The target was the ATP synthase epsilon chain from Myxococcota.

Target sequence: MADILMLEVTTPTGLALETEAEYVQAPSVQGEFGVLPNHLPVLAALKCGLMKYKANGQTHVACIGPGFIEAEPDRVIVLSDLFASPESIDVDEAKKELDEAVKTLAAYGERHEGPEYEELQRDIDWAQARIDCVAEADRLS

Starting minibinder sequence: QDAREELRIRILSKFIIILERYVRESLPPEQAEPLLEMLDEARSTPDSSGRFKAFWLARVELRRHGVSTSQFIEEAEEAMEEAKEEVEEEQ

Structure prediction before any mutation:
Amino acid sequence: MADILMLEVTTPTGLALETEAEYVQAPSVQGEFGVLPNHLPVLAALKCGLMKYKANGQTHVACIGPGFIEAEPDRVIVLSDLFASPESIDVDEAKKELDEAVKTLAAYGERHEGPEYEELQRDIDWAQARIDCVAEADRLS
Amino acid sequence: QDAREELRIRILSKFIIILERYVRESLPPEQAEPLLEMLDEARSTPDSSGRFKAFWLARVELRRHGVSTSQFIEEAEEAMEEAKEEVEEEQ
């Protein structure tokens, strides 16, 4: 039997994705790594970035925020703060958000700590991830 | 073998402690108690693999009650590293 796992992505608002997958490639804090059936970590931290998965012979991409990936015997659970598929992304809006956040961050000068700074950095990362997601989806098509 | 399950349990315990602190820092005791009980119930989910999913979703309820969890991921990364070191030293 071909090795297939159930991929599940859950955000604070609920279930964002559920599909069969031949593999999942996730943005870990130590670099991108692949997840195959029967070779899963107990738990690994994920950073904001692109998640790729192969379903029905096609490679798909989505963007996720910080979170974790957890192995179960017959599924992989991605726990993420944020999720977006490429078709749901308004890339022009994401670019505007990125530009505004970068400008705001630049106004902080050498102050690079505290809740407001960290929130701006997260906004930048998420806007960039959405832009990259659309670009990668175009390359895969 | 059982080291993998010990690591899961230790990580979840550390995560719950972090969220309990957020609750106590955000709310007076009488408003905090129901949320602290909810977190303890999430810890007790029978399926050890599903405990993280239940824990993750409990954040929605904390936010609905005015408890910020925006810094959780950063603190959790440190807690995971501590858990890994503790399990390794006990082996």

Every structure and outcome here was computed, so all statements about binding are predictions rather than measurements.

## Trial 1: Positions 52 and 73

The binder received methionine in place of Phe52 and arginine in place of Ile73. Phe52, on helix 3, had touched the target's Leu43 and Glu70, while Ile73, on helix 4, lay against target residues Pro66, Gly67 and Phe68.

The variant was inferior by the score, so the starting sequence remained the working design. No reliable binding pose emerged. Losing an aromatic ring or bringing charge onto a nonpolar patch could each have been responsible.

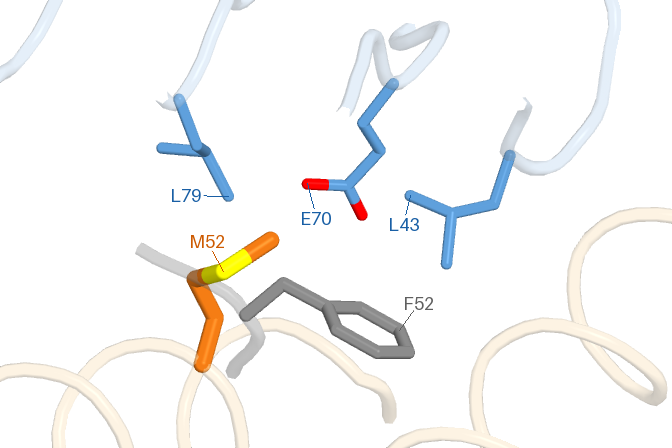
Methionine in place of Phe52, overlaid on the earlier pose near target Leu43, Glu70 and Leu79, with the old side chain gray, the new one orange and target residues blue. Only one of the repeated predictions is pictured each time, with dashes for its possible hydrogen bonds; a bond that most other predictions lack is treated as absent in the text.

## Trial 2: Positions 11, 15 and 77

This trial put valine in place of Ile11, serine in place of Phe15 and glutamine in place of Glu77. Ile11 and Phe15, on helix 1, had shared the target's Leu43, with Phe15 also reaching its Phe68. Glu77, on helix 4, had met target Val29.

By the score, the result was inferior. Its placement was uncertain, but shrinking two hydrophobic side chains may have uncovered target Leu43.

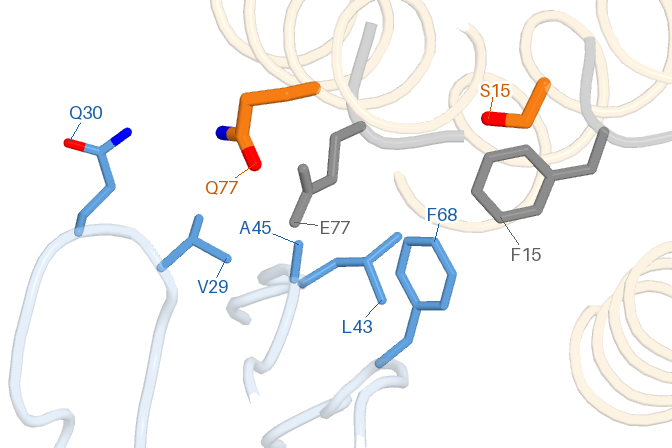
Glutamine in place of Glu77 and serine in place of Phe15, near target Val29, Leu43 and Phe68.

## Trial 3: Position 15

The only swap was tryptophan in place of Phe15, whose ring had rested on the target's Leu43 and Phe68.

It proved superior by the score and entered the working design. Trp15 kept both partners, while binder Arg8 gained contact with target Leu43 and binder Arg63 formed a salt bridge to target Asp81. The broader indole ring probably covered the hydrophobic patch more fully.

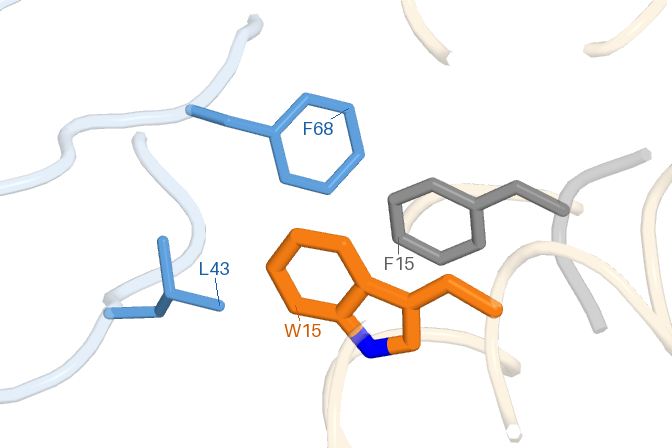
Tryptophan in place of Phe15, beside target Leu43 and Phe68.

## Trial 4: Positions 1, 7 and 76

Next came histidine in place of Gln1, tyrosine in place of Leu7 and glutamine in place of Ala76. Neither the terminal Gln1 nor Leu7 on helix 1 had a steady partner, but Ala76 on helix 4 had touched target Phe68.

The combination was far inferior by the score and could not be placed reliably. A longer, polar side chain may have fitted poorly against target Phe68, although no swap was tested separately.

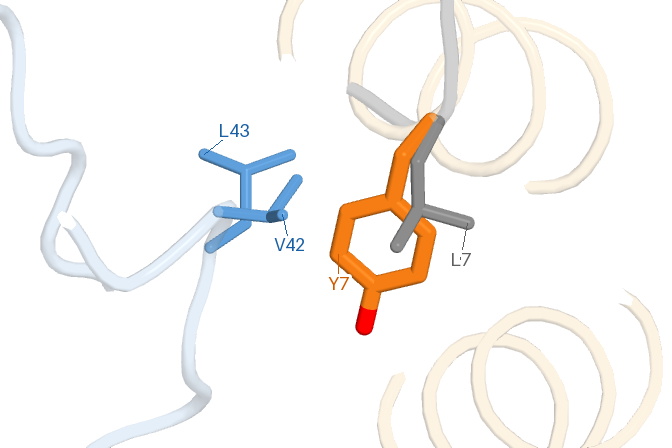
Tyrosine in place of Leu7, overlaid on the earlier pose near target Val42 and Leu43.

## Trial 5: Positions 53 and 77

The variant carried proline in place of Lys53 and aspartate in place of Glu77. Lys53, on helix 3, had formed a salt bridge with the target's Glu8 and touched its Ile77, close to its like-charged Arg75. Binder Glu77 had touched target Val29.

This pair was far inferior by the score, with no dependable pose. Proline lacks the backbone hydrogen that helices use for bonding, so it plausibly distorted helix 3 besides removing the bridge. The shorter aspartate may also have contributed.

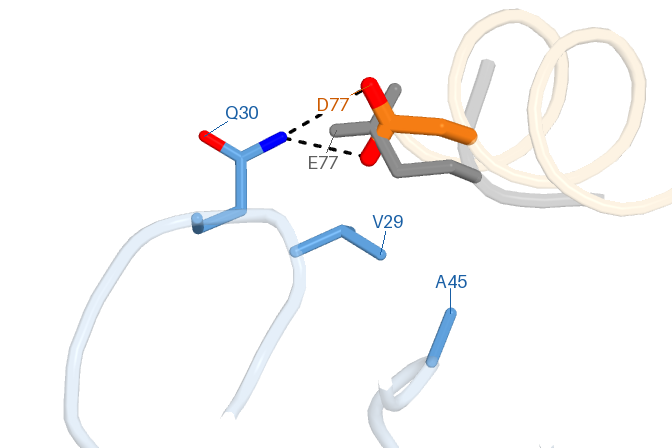
Aspartate in place of Glu77, near target Val29, Gln30 and Ala45.

## Trial 6: Positions 12, 52 and 55

The swaps were methionine in place of Leu12 and tyrosine in place of both Phe52 and Phe55. Leu12 had touched target Leu43, and Phe55 target Phe68. Phe52 had nestled among the target's Leu43, Phe68, Ile69, Glu70, Ile77 and Leu79.

By the score, this design was far inferior, and its pose was unresolved. Burying tyrosine hydroxyls without hydrogen-bond partners is costly, which offered one possible explanation.

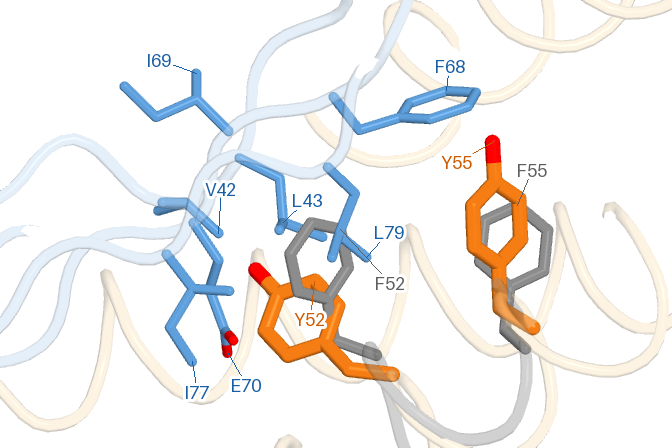
Tyrosine in place of Phe52 and Phe55, overlaid on the earlier pose near target Leu43, Phe68 and Leu79.

## Trial 7: Position 49

Threonine was tried in place of Ser49, a helix 3 residue that had hydrogen-bonded to the target's Glu72 and Arg75.

The swap was inferior by the score. Threonine kept a hydroxyl and added only a methyl group, and without a trustworthy pose the contacts could not explain the loss.

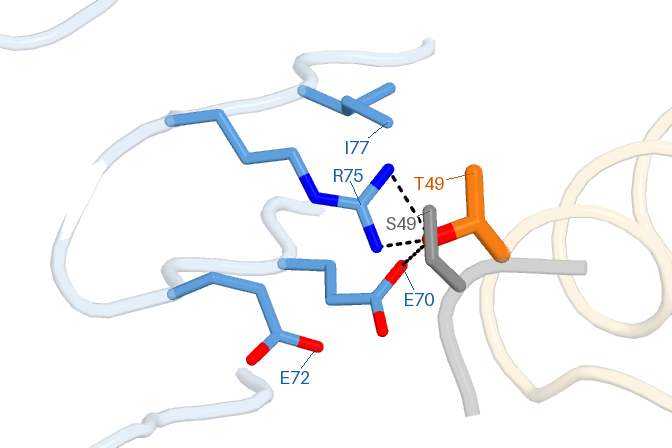
Threonine in place of Ser49, near target Glu70, Glu72 and Arg75.

## Trial 8: Positions 8 and 11

Helix 1 received methionine in place of Arg8 and leucine in place of Ile11. Both old residues had touched target Leu43, and Arg8 had also made a salt bridge to target Glu70.

The outcome was far inferior by the score. No pose was convincing, but methionine could not have replaced the charge pairing, and leucine's different branching may have disturbed the packing.

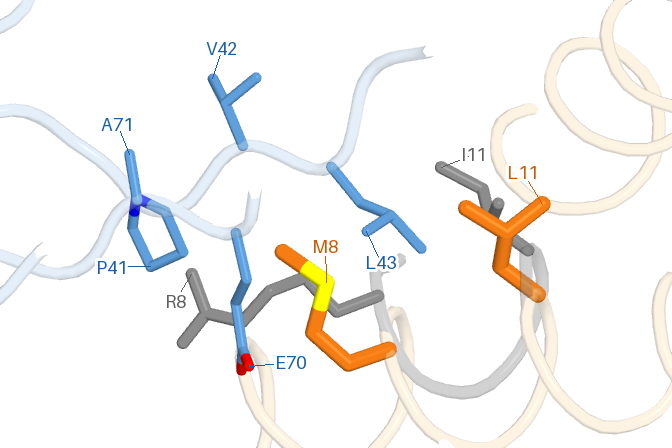
Methionine in place of Arg8 and leucine in place of Ile11, near target Leu43 and Glu70.

## Trial 9: Positions 4 and 8

The same helix took glutamate in place of Arg4 and lysine in place of Arg8. Arg4 had touched target Leu40, while Arg8 had lain against target Leu43 and paired with target Glu70.

Superior by the score, this became the working design. Glu4 touched target Pro41. Lys8 lay along the target's Pro41 and Val42, bridged to its Glu70 and Glu72, and hydrogen-bonded to the backbone of its Ala71. Reaching two carboxylates may have helped, though the swaps were not separated.

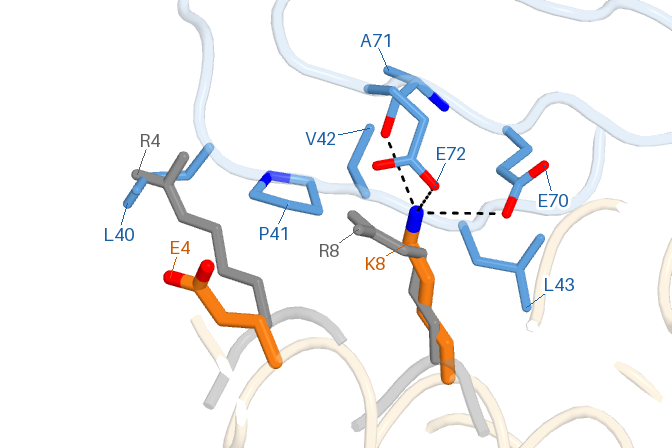
Lysine in place of Arg8 and glutamate in place of Arg4, near target Pro41, Glu70 and Glu72.

## Trial 10: Positions 49, 56 and 60

Helix 3 carried threonine in place of Ser49, phenylalanine in place of Trp56 and methionine in place of Val60. Ser49 had hydrogen-bonded to target Glu70, Glu72 and Arg75. Trp56 had covered target Phe68, Leu79, Ser80 and Asp81, and Val60 had touched target Pro12.

The set was inferior by the score. Thr49 lacked the bond to target Arg75, Phe56 no longer reached target Asp81, and Met60 stayed on target Pro12. Those losses, or methionine's extra length, might have accounted for the decline.

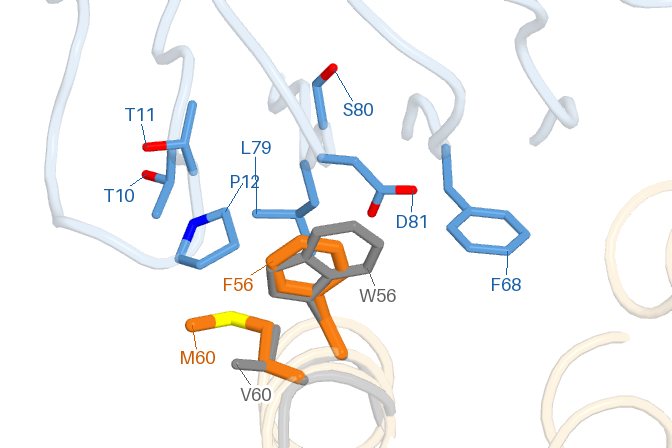
Phenylalanine in place of Trp56 and methionine in place of Val60, near target Pro12, Phe68 and Leu79.

## Trial 11: Positions 48, 49 and 56

Threonine in place of Ser49 and phenylalanine in place of Trp56 returned, now with phenylalanine in place of Ser48. Ser48 had hydrogen-bonded to target Glu70, and the other two had the partners just described.

This combination was far superior by the score, and all three swaps joined the working design. Phe48 rested on target Leu43 and Glu70. Thr49 bonded to target Arg75 and touched target Ile77, while Phe56 met the target's Pro12, Phe68, Leu79 and Ser80. Added hydrophobic cover from Phe48 was a plausible cause, but this variant also differed from the previous one in keeping Val60. The effect of Thr49 seemed to depend on its neighbours.

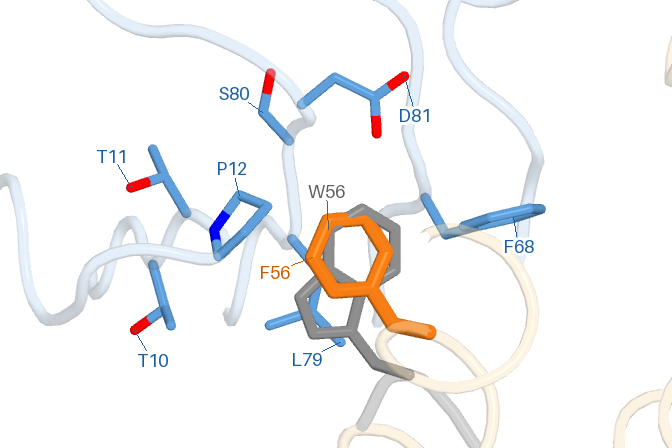
Phenylalanine in place of Trp56, among target Pro12, Phe68, Leu79 and Ser80.

## Trial 12: Positions 30 and 55

This trial paired aspartate in place of Glu30 with tryptophan in place of Phe55. Glu30, on helix 2, had no stable target contact, whereas Phe55 had leaned on target Phe68.

By the score, the pair was far inferior. Trp55 kept that partner, but binder Arg63 lost contact with target Arg122, and binder Thr69 lost a backbone hydrogen bond to target Glu118. The larger ring may have shifted the fit, although an effect through helix 2 remained possible.

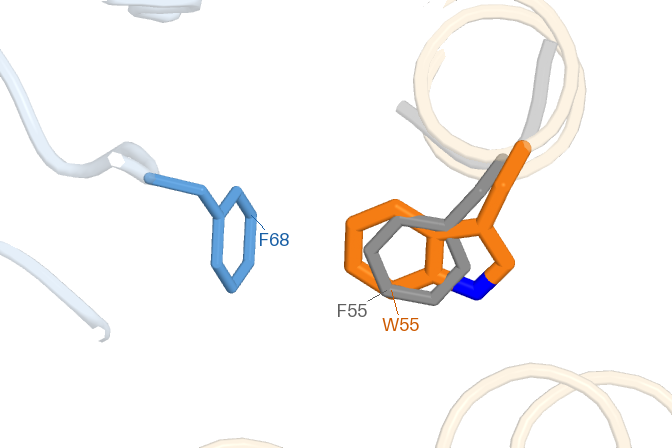
Tryptophan in place of Phe55, beside target Phe68.

## Trial 13: Positions 8, 49 and 59

The binder took alanine in place of Lys8, serine in place of Thr49 and tyrosine in place of Arg59. Lys8 had bridged to target Glu70 and Glu72, and Thr49 had met target Arg75 and Ile77. Arg59 had touched target Phe68 and paired with target Asp81.

The variant came out far inferior by the score. Ala8 only grazed target Leu43, and Tyr59 kept only target Phe68. Ser49 bonded to target Glu70, Glu72 and Arg75, which apparently could not offset the missing salt bridges.

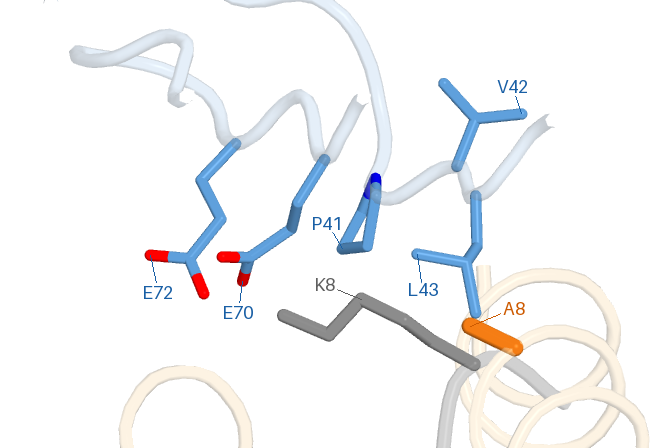
Alanine in place of Lys8, near target Leu43, Glu70 and Glu72.

## Trial 14: Positions 5, 55 and 72

Arginine in place of Glu5 accompanied histidine in place of Phe55 and methionine in place of Phe72. Binder Glu5 had sat near the like-charged target Glu72, and both phenylalanines had touched target Phe68.

Far inferior by the score, the design had no credible pose. Replacing two nonpolar rings around target Phe68 was a likelier cause than the charge reversal, though this trial could not distinguish them.

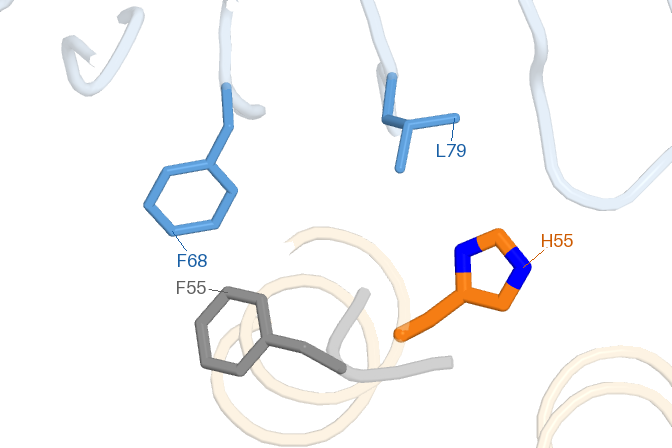
Histidine in place of Phe55, near target Phe68 and Leu79.

## Trial 15: Positions 68, 70 and 84

The swaps were arginine in place of Ser68, alanine in place of Ser70 and glutamate in place of Lys84. Both serines, in the loop before helix 4, had hydrogen-bonded to target Glu118. Lys84, on that helix, had no lasting target contact.

The result was superior by the score and became the working design. Arg68 touched target Pro115 and formed a salt bridge with target Glu118, against which Ala70 also rested. Glu84 found no steady partner. Exchanging neutral hydrogen bonds for a charge pair may have helped, but no single swap could be credited.

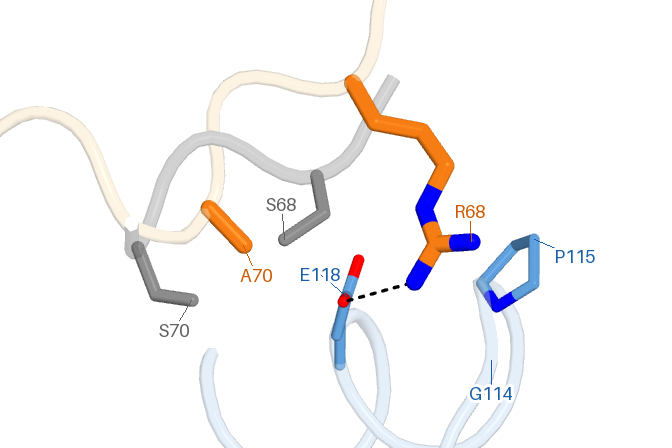
Arginine in place of Ser68 and alanine in place of Ser70, near target Pro115 and Glu118.

## Trial 16: Positions 5 and 69

Arginine in place of Glu5 came with glutamine in place of Thr69. Glu5 had remained near target Glu72, and Thr69 in the loop no longer had a steady partner.

By the score, the variant was about level, and it was not kept. Arg5 touched target Pro41 and bridged to target Glu72, while Gln69 stayed free. The new bridge may have been too exposed to water to add much.

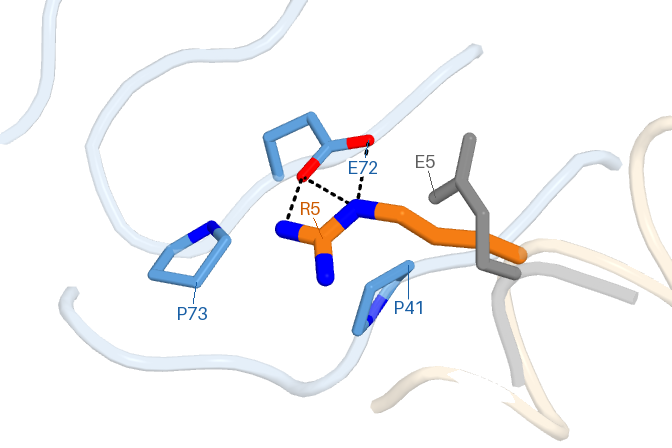
Arginine in place of Glu5, near target Pro41 and Glu72.

## Trial 17: Positions 4, 8 and 80

This trial put aspartate in place of Glu4, glutamine in place of Lys8 and threonine in place of Met80. Glu4 had touched target Leu40 and Pro41, Lys8 had paired with target Glu70 and Glu72, and Met80 on helix 4 had met target Ala44.

The design was inferior by the score. Asp4 kept only target Pro41, and Thr80 just brushed target Leu43. Gln8 hydrogen-bonded to the backbone of target Val42 but made no salt bridges. Lost charge and shorter reach were both plausible causes.

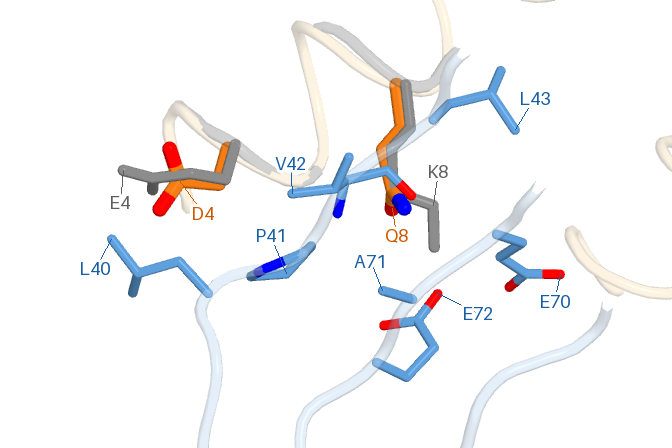
Glutamine in place of Lys8 and aspartate in place of Glu4, near target Pro41, Val42, Glu70 and Glu72.

## Trial 18: Position 5

Arginine in place of Glu5, the acidic neighbour of target Glu72, was now tested alone.

The score was essentially unchanged, and the working design stood. This time Arg5 held no consistent target contact, suggesting that the earlier bridge was dispensable and the original repulsion mild.

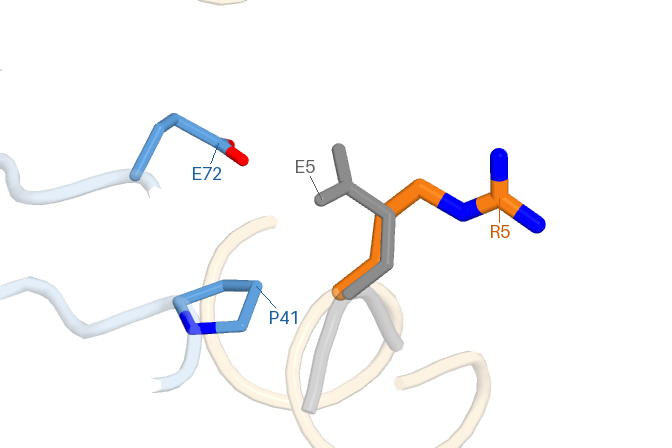
Arginine in place of Glu5, with target Pro41 and Glu72.

## Trial 19: Position 69

Glutamine in place of Thr69, which had lacked a stable target partner, was also tested alone.

It was neither superior nor inferior by the score, so threonine stayed. Gln69 likewise found no partner, which probably explained the tolerance.

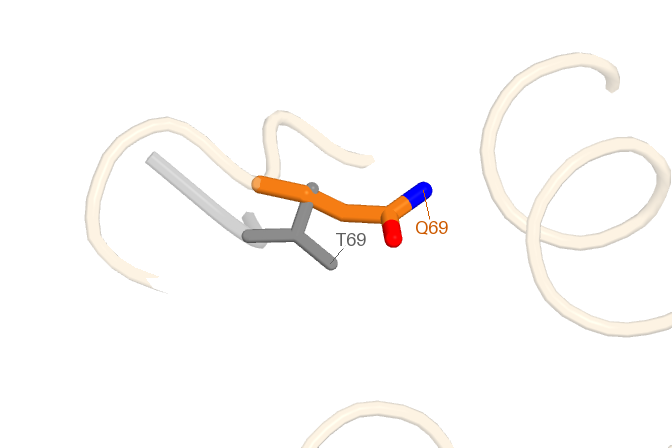
Glutamine in place of Thr69, with no target residue close enough to draw.

## What the predictions favored

The best design came from trial 15. It was far superior to the start by the score and had a confidently predicted interface.

Final sequence: QDAEEELKIRILSKWIIILERYVRESLPPEQAEPLLEMLDEARSTPDFTGRFKAFFLARVELRRHGVRTAQFIEEAEEAMEEAEEEVEEEQ

It carried forward Glu4, Lys8, Trp15, Phe48, Thr49, Phe56, Arg68, Ala70 and Glu84.

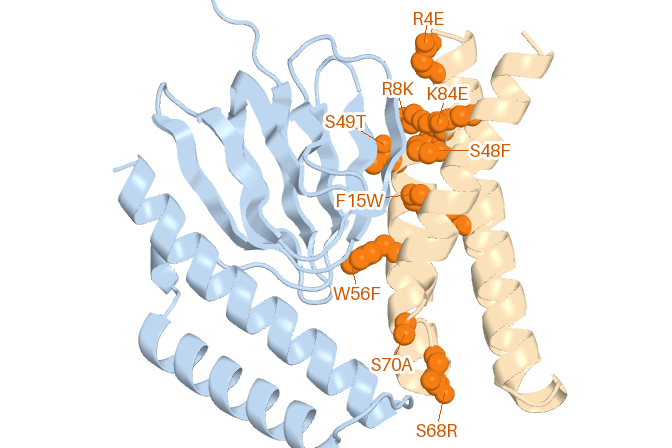
The final complex, with the target pale blue, the binder pale orange and side chains that differ from the start as orange spheres.

The predictions favored a hydrophobic centre over the target's Leu43, Phe68 and Leu79. The binder supplied tryptophan at 15 and phenylalanines at 48, 52, 55, 56 and 72, flanked by Ile11, Val60, Ile73 and Met80.

Around that centre, they favored positive side chains facing target carboxylates: binder Lys8 toward Glu70 and Glu72, binder Lys53 toward Glu8, binder Arg59 and Arg63 toward Asp81, and binder Arg68 toward Glu118. Binder position 49 held a small hydroxyl side chain, with the choice depending on context, while positions 5 and 69 tolerated the swaps tried.

The changes to avoid were inferred mostly from combined swaps: removing the charge at binder positions 8, 53 or 59, putting proline in helix 3, shrinking residues 15 or 80, enlarging Phe55, and bringing new polar groups into the packing around target Phe68.